The starting design is an antibody Fv directed at a HicB family antitoxin from a type II toxin-antitoxin system of Photobacterium kishitanii. Its heavy chain lies across the target's strands and loops, and its light chain meets an acidic helix. The structures here are computed, and every reported change in binding is a prediction rather than a measurement.

Target sequence, possibly a single domain: MKYLYPVAIELGDEKTAYGVCFPDLDGCFTAGDTYDEALINAPDAIDMYLEDLADNGKTPPIPTKIEAHINDPEYVVFLWSIIEIDVSPYMGGQ

Starting design: VH: QVQLVQSGAEVKKPGSSVKVSCKASGYAFRLQAINWVRQAPGQGLEWIGQIIPMKDTTNYNAKFQGRVTITVDKSTTTAYMELSSLRSEDTAVYFCAGNVGGIRTFGLGYWGQGTTVTVSS VL: DIQMTQSPSSLSASVGDRVTITCKASQDIGKRLAWYQQKPGKAPKFLIYYAYRLGWGVPDRFSGSGSGTDFTLTISSLQPEDFATYFCQQGDDYPFTFGQGTKLEIK

Predicted starting complex, target first:
Amino acid sequence: MKYLYPVAIELGDEKTAYGVCFPDLDGCFTAGDTYDEALINAPDAIDMYLEDLADNGKTPPIPTKIEAHINDPEYVVFLWSIIEIDVSPYMGGQ
Amino acid sequence: QVQLVQSGAEVKKPGSSVKVSCKASGYAFRLQAINWVRQAPGQGLEWIGQIIPMKDTTNYNAKFQGRVTITVDKSTTTAYMELSSLRSEDTAVYFCAGNVGGIRTFGLGYWGQGTTVTVSS
Amino acid sequence: DIQMTQSPSSLSASVGDRVTITCKASQDIGKRLAWYQQKPGKAPKFLIYYAYRLGWGVPDRFSGSGSGTDFTLTISSLQPEDFATYFCQQGDDYPFTFGQGTKLEIK
């Protein structure tokens, strides 16, 4: 079973990394020194977050669409992407 | 590459305050927390508190509540920790530290070099 | 506050030994536990997060395990640079408390 999570990426500059957050995964973060590195790091961050939820008896959140967030002031980011995750390991077997 | 660079050593008298800075580079400063941890001579590590810049949220160890203030300057990517009403037992090395991941996958992956604060009369 | 108790408080070992350090939480913290290495006069060095996940650039002779209240850091074949003090830290609830430390000394 695969979910498509939206990923919000704040562009880095000479002072900061590319920051990665996930509208459906509150408290899930990662980063990269480039856009590509940030995207490469995103699946592992999602997997760690979902593992923690599963360990606490929770299932993966249902993904929202990017369109739901594009005007949200909390997500003041330059770029959006989508990450496919196999959520089967985290579904709790029930 | 993440770097956290702290301000220099301080010698303070009891009853005064100290403000330690932590300049971050290569860190996702707006999204990820900056934590403060101290270590008294020959002792273990003690978590003081954190700030989450994007949420403008601070969380303090109750042991320090009322004496500690953690702030950020987002334009300079610098965090600050101010400890007031200093006592001799506040003599310690003060570290800033950055998270590796989110709250649920906790890890202080990046550490400043430490700032020695000595409180003596 | 969640209390973190490490065992042993100190130990002596030789290069090449397998070393195990334990950390016990006063309540169930899931896998929200990190391990750090600290040498005198230095900042702690991040080793393990989420109980078992290796930090970037950490040698694979280090491993972590455990869930709930009982956690273990293992060094499979001790190297000269591994003589240090090791700390666990829980990340489940504020304040994010550390264990008291385990000093690993050369025999």

Binder residues carry the prefix H: or L: and are numbered sequentially along each chain. Residues without a prefix belong to the target.

In CDR-H1, H:Gly26 and H:Tyr27 form backbone hydrogen bonds with Lys15 and Ala17, and H:Arg30 pairs with Glu10. H:Leu31 rests on Gly19, Val20, Cys21 and Phe29. CDR-H2 reaches Glu74, while CDR-H3 runs from the Gly27 loop to Met48, Tyr49 and Asp52 on the helix. L:Lys31, L:Arg32 and L:Arg53 form salt bridges along that helix, with light-chain tyrosines between them.

## Trial 1: L:Arg53

L:Arg53 to Ser, in CDR-L2, scores far below the starting design. The arginine forms salt bridges with Asp44 and Glu51 and lies against Met48, whereas the serine variant cannot be placed reliably on the target. Serine is short and uncharged, so it probably loses both the attraction to the acids and the nonpolar stem that covers the methionine.

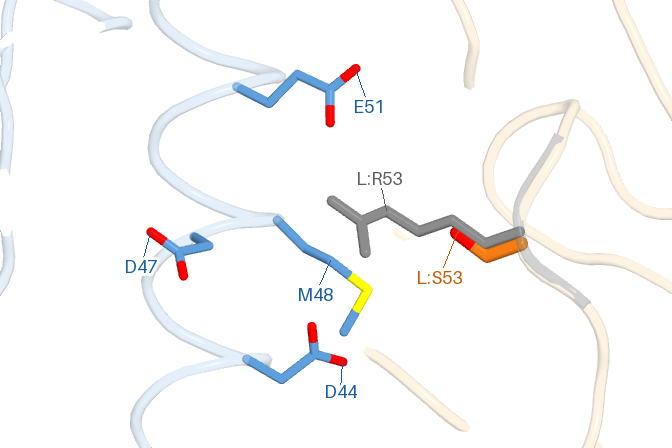
L:Arg53 to Ser laid onto the earlier pose near Asp44, Met48 and Glu51, with the old side chain gray, the new one orange and target residues blue. Throughout, dashed lines are the polar contacts of just the one model drawn; the text goes by what most predictions agree on, which may be fewer bonds.

## Trial 2: H:Leu31 and H:Gln32

Combining H:Leu31 to Trp with H:Gln32 to Tyr gives a design that scores far below the start. The leucine covers the strand from Gly19 to Cys21, and both original residues touch Phe29. With the two aromatics, the model finds no dependable binding arrangement. The rings may be too large for this close-fitting patch, though neither substitution can be blamed individually.

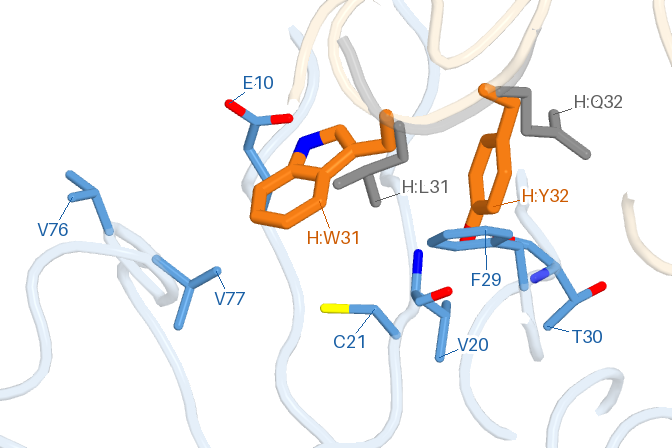
H:Leu31 to Trp and H:Gln32 to Tyr laid onto the earlier pose, near Val20, Cys21 and Phe29.

## Trial 3: H:Gly102 and H:Ile103

With H:Gly102 to Tyr and H:Ile103 to Val in CDR-H3, the design scores above the start. The glycine only grazes Gly27 and Phe29, while the tyrosine lies against Gly27 and Tyr49, spanning loop and helix. The valine makes no lasting contact, so the backbone hydrogen bond from H:Ile103 to Gly27 is gone.

Elsewhere, H:Thr105 gains contact with Asp52, L:Lys31 loses its salt bridge to Glu51, and L:Tyr50 loses a hydrogen bond to the Asp52 backbone. The new aromatic contact plausibly outweighs the losses, but this trial cannot separate the two substitutions. Both are carried forward.

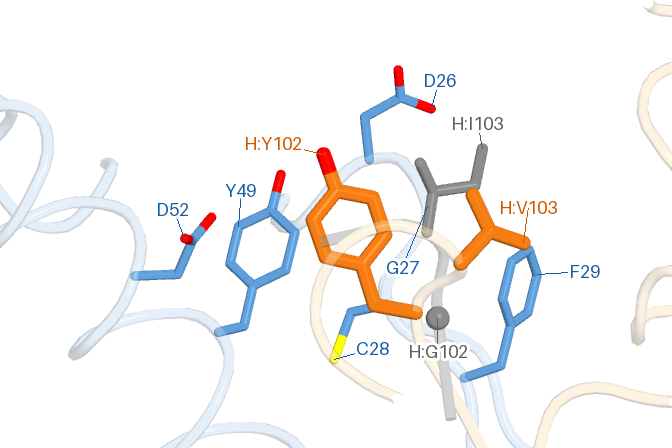
H:Gly102 to Tyr and H:Ile103 to Val beside Gly27, Phe29 and Tyr49.

## Trial 4: H:Met54

H:Met54 to Asn, in CDR-H2, scores below the best design so far. Methionine reaches Glu74 and Phe78, but asparagine just brushes Glu74. The salt bridge from L:Lys31 to Glu51 returns without making up the difference. A long, flexible, nonpolar side chain seems to suit this partly aromatic loop better than a short amide, and methionine stays.

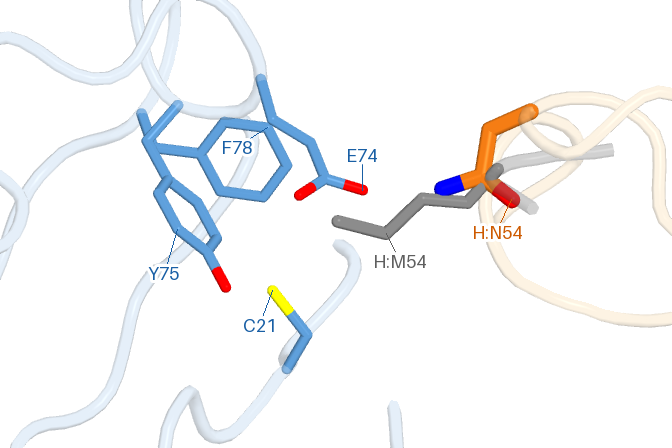
H:Met54 to Asn beside Glu74, Tyr75 and Phe78.

## Trial 5: H:Tyr27 and H:Leu31

The pair H:Tyr27 to Asn and H:Leu31 to Tyr scores far below the best design so far. Beforehand, H:Tyr27 is hydrogen bonded to Ala17 through its backbone, and the leucine touches Gly19, Val20, Cys21, Phe29 and Phe78. The variant's placement is too uncertain to assign contacts.

Asparagine could make the same backbone bond, but losing the ring might reshape CDR-H1. Crowding at H:31 would fit both this result and trial 2, although a second substitution clouds each case.

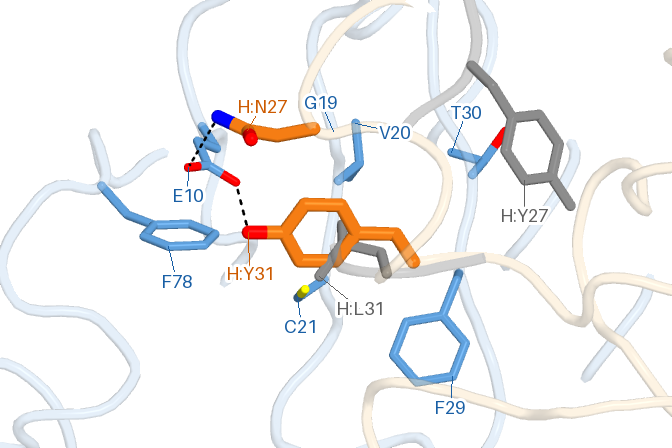
H:Leu31 to Tyr and H:Tyr27 to Asn, with Gly19, Val20, Cys21 and Phe29 among the target residues drawn.

## Trial 6: H:Phe106

H:Phe106 to Tyr, in CDR-H3, scores above the best design so far and is kept. Either ring sits against Met48, and no new contact accounts for the gain. Tyrosine preserves the favorable pairing of an aromatic ring with methionine, and its hydroxyl may be more comfortable beside the polar surface of this helix.

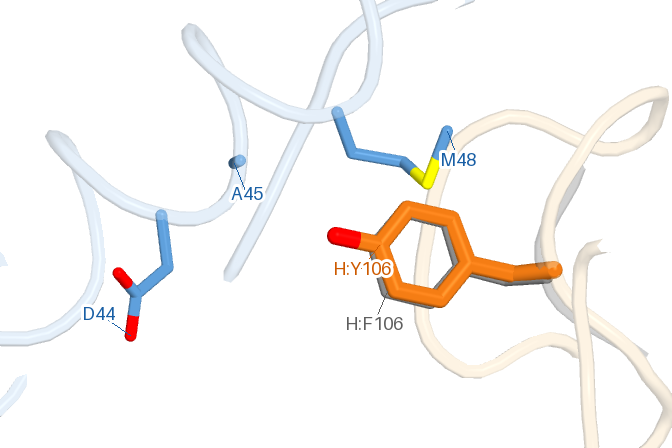
H:Phe106 to Tyr near Asp44, Ala45 and Met48.

## Trial 7: H:Ala33

After H:Ala33 to Gly, in CDR-H1, the design scores above the best so far. Alanine has only a slight contact with Phe29, and glycine has no consistent contact at all. The differences appear elsewhere: H:Met54 now also reaches Cys21 and Tyr75, while H:Arg30 no longer lies closely against Glu10, though their salt bridge remains.

The benefit is probably indirect. Removing a methyl group and freeing the backbone may let the neighboring loops settle differently. Glycine is carried forward.

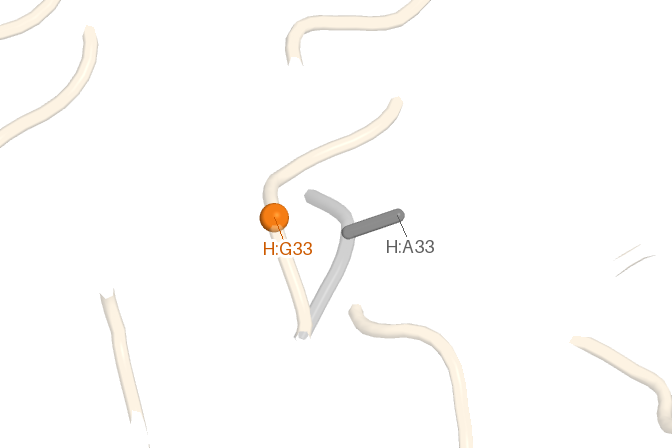
H:Ala33 to Gly, with no target residue close enough to be drawn.

## Trial 8: H:Tyr102

H:Tyr102 to Gly restores the original residue and scores below the best design so far. The ring's contacts with Gly27 and Tyr49 shrink to a faint touch on Gly27 and Phe29, and H:Thr105 comes away from Met48 and Asp52. H:Arg30 regains close contact with Glu10, but H:Lys23 approaches the similarly charged Lys15.

Because H:Val103 is still present, this reversal shows that the tyrosine contributes in its own right, and it is retained.

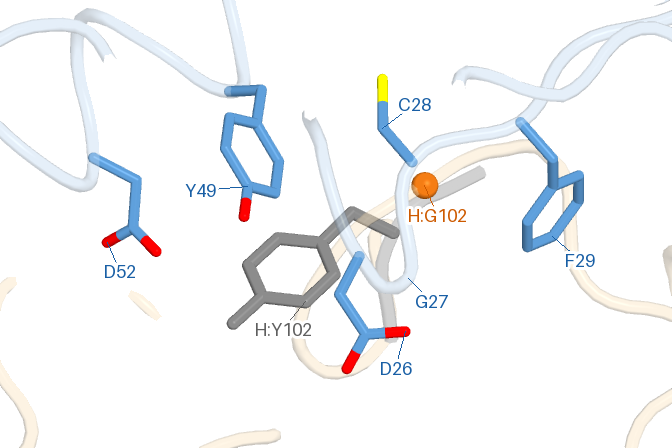
H:Tyr102 to Gly beside Gly27, Phe29 and Tyr49.

## Trial 9: H:Val100 and L:Gly30

Together, H:Val100 to Pro and L:Gly30 to Tyr score about level with the best design so far. In CDR-H3, valine skims Phe29, and proline skims Phe29 and Thr30. In CDR-L1, the tyrosine reaches Asn56, where glycine makes no regular contact. H:Arg30 also closes in on Glu10. The added contacts bring no net predicted gain, and neither substitution is kept.

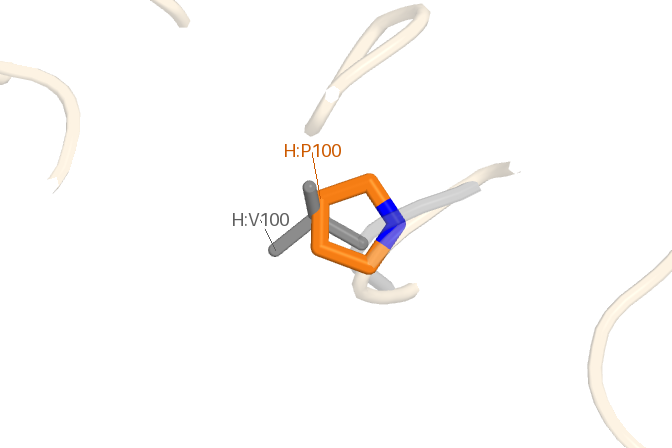
H:Val100 to Pro, with no target residue near enough to appear.

## Trial 10: H:Val100

On its own, H:Val100 to Pro also scores about the same as the best design so far. Proline again adds a marginal contact with Thr30 to the marginal one with Phe29. The loop appears to tolerate the more rigid backbone, and neither side chain does much at the interface. Valine remains.

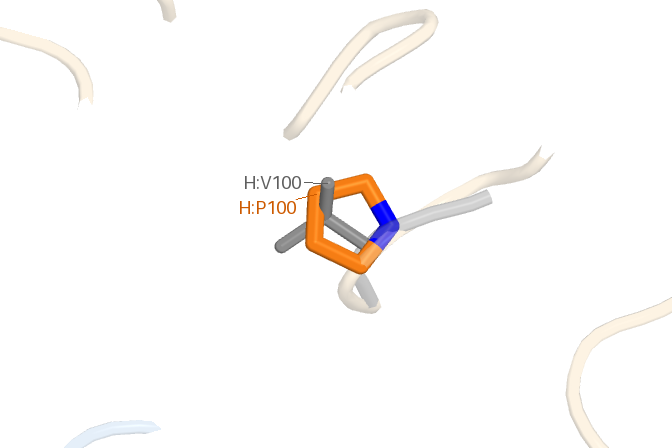
H:Val100 to Pro, shown without target residues because none is close enough.

## Trial 11: L:Gly30

L:Gly30 to Tyr, made alone, scores below the best design so far and is dropped. The tyrosine again touches Asn56 on the helix, a contact that glycine lacks. One polar partner may offer a large ring too little to repay the loss of glycine's backbone freedom. The contacts do not explain why the same substitution comes out level alongside H:Pro100.

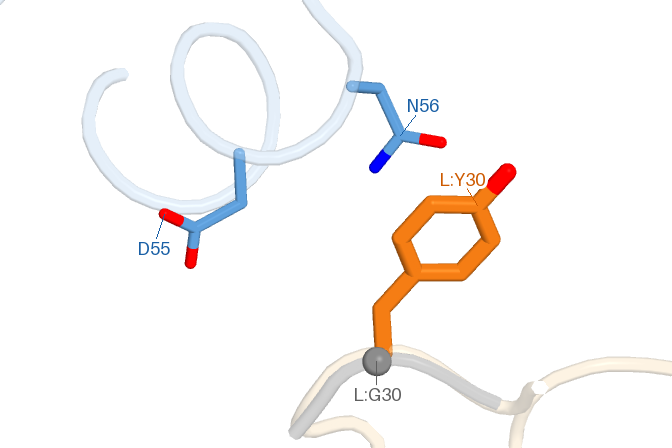
L:Gly30 to Tyr beside Asp55 and Asn56.

## Trial 12: H:Tyr102

The H:Tyr102 to Ile variant scores below the best design so far. Isoleucine gives up Gly27 and Tyr49 for Ala45 and Met48, and forms a backbone hydrogen bond with Phe29. H:Thr105 loses Met48, while H:Arg30 draws closer to Glu10. The branched side chain finds nonpolar partners, but these apparently do not replace the contacts of the flat ring, so tyrosine stays.

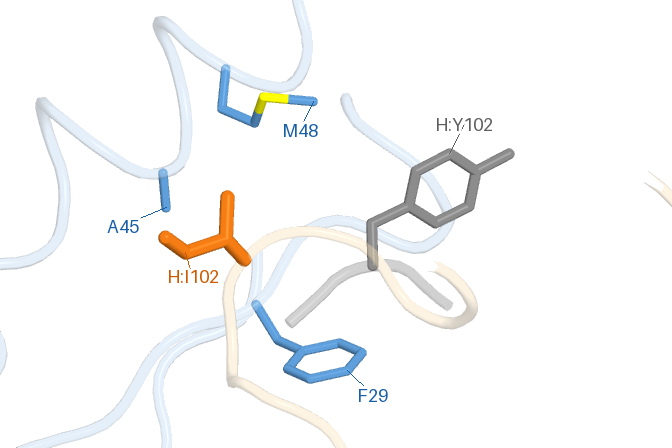
H:Tyr102 to Ile with the old binder laid onto the new pose, near Phe29, Ala45 and Met48.

## Trial 13: H:Leu31 and H:Tyr102

A design carrying H:Leu31 to Val and H:Tyr102 to Gly scores below the best so far. Leucine covers Gly19, Val20 and Cys21, whereas the shorter valine touches Gly19 and Phe29. Glycine gives up the ring's hold on Gly27 and Tyr49, and only skirts the loop from Gly27 to Phe29. H:Ala28 gains contact with Ala17 and H:Arg30 with Glu10, while L:Tyr50 loses Met48.

The glycine is already unfavorable alone, so the effect of valine remains unclear. Neither is adopted.

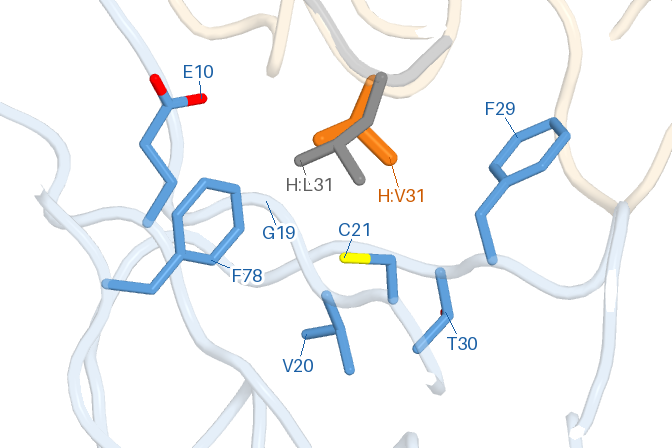
H:Leu31 to Val near Gly19, Val20, Cys21 and Phe29.

## Trial 14: H:Gly101

H:Gly101 to Ser, in CDR-H3, scores below the best design so far. Serine sits against Phe29 and Thr30, where glycine hardly reaches Phe29, but H:Thr105 and L:Tyr49 both lose Met48. Even a small side chain here may shift the loop enough to loosen the fit on the helix. Glycine is retained.

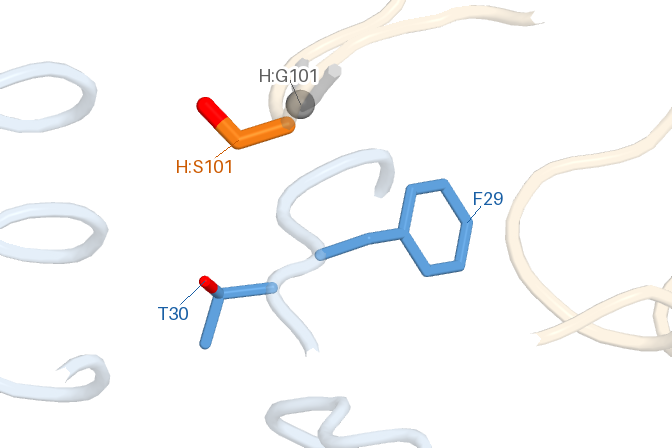
H:Gly101 to Ser beside Phe29 and Thr30.

## Trial 15: H:Tyr102

With H:Tyr102 to Val, the design scores below the best so far. Valine keeps a contact with Tyr49 and picks up Cys28, but it loses Gly27, and H:Thr105 again leaves Met48. Touching Tyr49 does not seem sufficient without the breadth of the ring, and the substitution is discarded.

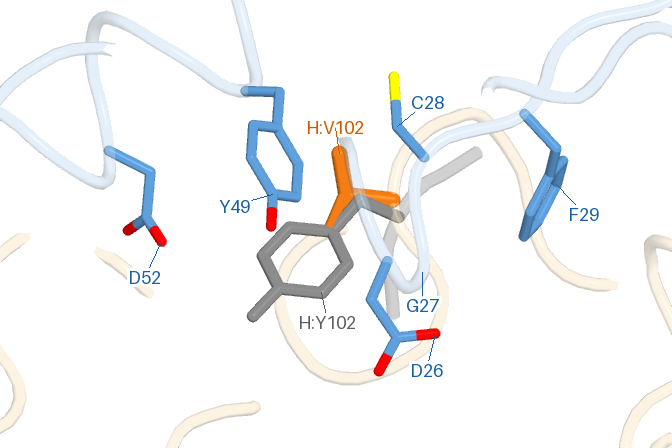
H:Tyr102 to Val beside Gly27, Cys28 and Tyr49.

## Trial 16: H:Tyr102

H:Tyr102 to Ala scores below the best design so far and is not kept. The methyl group misses Tyr49 and makes only glancing contact with Gly27 and Phe29. L:Lys31 recovers its salt bridge to Glu51. H:Thr105 holds its contacts this time, which suggests that the missing ring is a cost in itself.

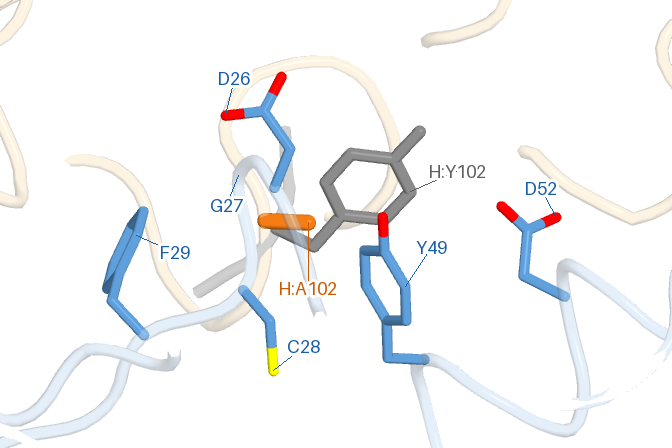
H:Tyr102 to Ala near Gly27, Phe29 and Tyr49.

## Trial 17: H:Tyr102 and L:Gly30

Pairing H:Tyr102 to Gly with L:Gly30 to Tyr scores below the best design so far, as each does alone. The glycine trades the ring's contacts with Gly27 and Tyr49 for a backbone hydrogen bond with Phe29, and the new tyrosine meets Asn56. L:Lys31 and L:Tyr52 gain contacts with Glu51, but H:Thr105 loses Met48 and Asp52. The light-chain gains appear not to compensate for a looser CDR-H3, and both substitutions are dropped.

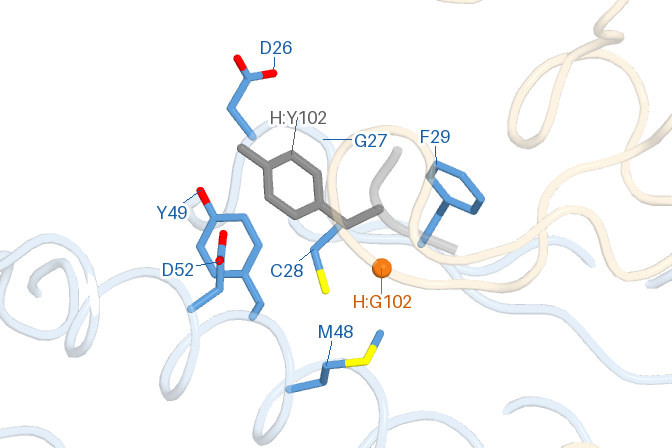
H:Tyr102 to Gly near Gly27, Phe29, Met48 and Tyr49.

## The resulting design

The best design overall comes from trial 7 and carries H:Ala33 to Gly, H:Gly102 to Tyr, H:Ile103 to Val and H:Phe106 to Tyr. It scores far above the start, and its interface is predicted with confidence.

Final sequences: VH: QVQLVQSGAEVKKPGSSVKVSCKASGYAFRLQGINWVRQAPGQGLEWIGQIIPMKDTTNYNAKFQGRVTITVDKSTTTAYMELSSLRSEDTAVYFCAGNVGYVRTYGLGYWGQGTTVTVSS VL: DIQMTQSPSSLSASVGDRVTITCKASQDIGKRLAWYQQKPGKAPKFLIYYAYRLGWGVPDRFSGSGSGTDFTLTISSLQPEDFATYFCQQGDDYPFTFGQGTKLEIK

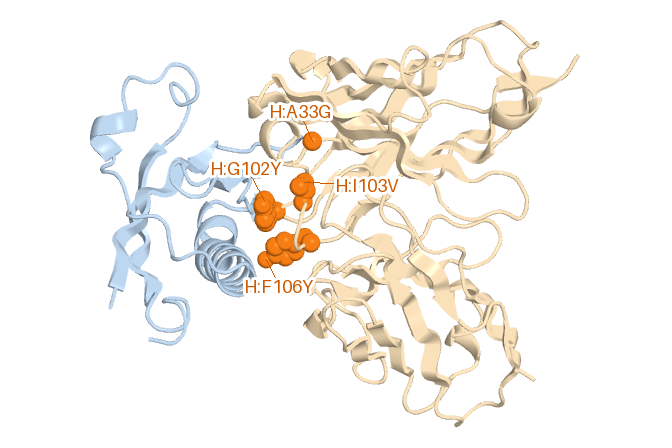
The whole final complex, with the target pale blue, the binder pale orange and the side chains that differ from the start as orange spheres.

## What the predictions favor

On the helix, the predictions favor positive charges facing the acids and close cover around Met48. L:Arg53 supplies both, pairing with Glu51 and lying against the methionine. L:Arg32 and L:Lys31 pair with Asp52 and Asp55, though neither is varied here. Met48 is also surrounded by H:Thr105, L:Tyr49, L:Tyr50 and H:Tyr106, where tyrosine is preferred to phenylalanine.

Between Gly27 and Tyr49, the preferred residue is tyrosine at H:102, which scores above glycine, alanine, valine and isoleucine. The patch formed by Cys21, Glu74, Tyr75 and Phe78 suits a long nonpolar side chain, methionine at H:54. Leucine at H:31 covers the strand from Gly19 to Cys21, although its alternatives are tested only in pairs. Glycine is favored at H:33, H:101 and L:30.

The changes to avoid are a short, neutral residue at L:53, a short polar one at H:54, loss of the ring at H:102 and, less certainly, large aromatics at H:31. Contacts added at Asn56 or Thr30 bring no predicted benefit in these trials, so a new contact is best judged by what happens to the rest of the interface.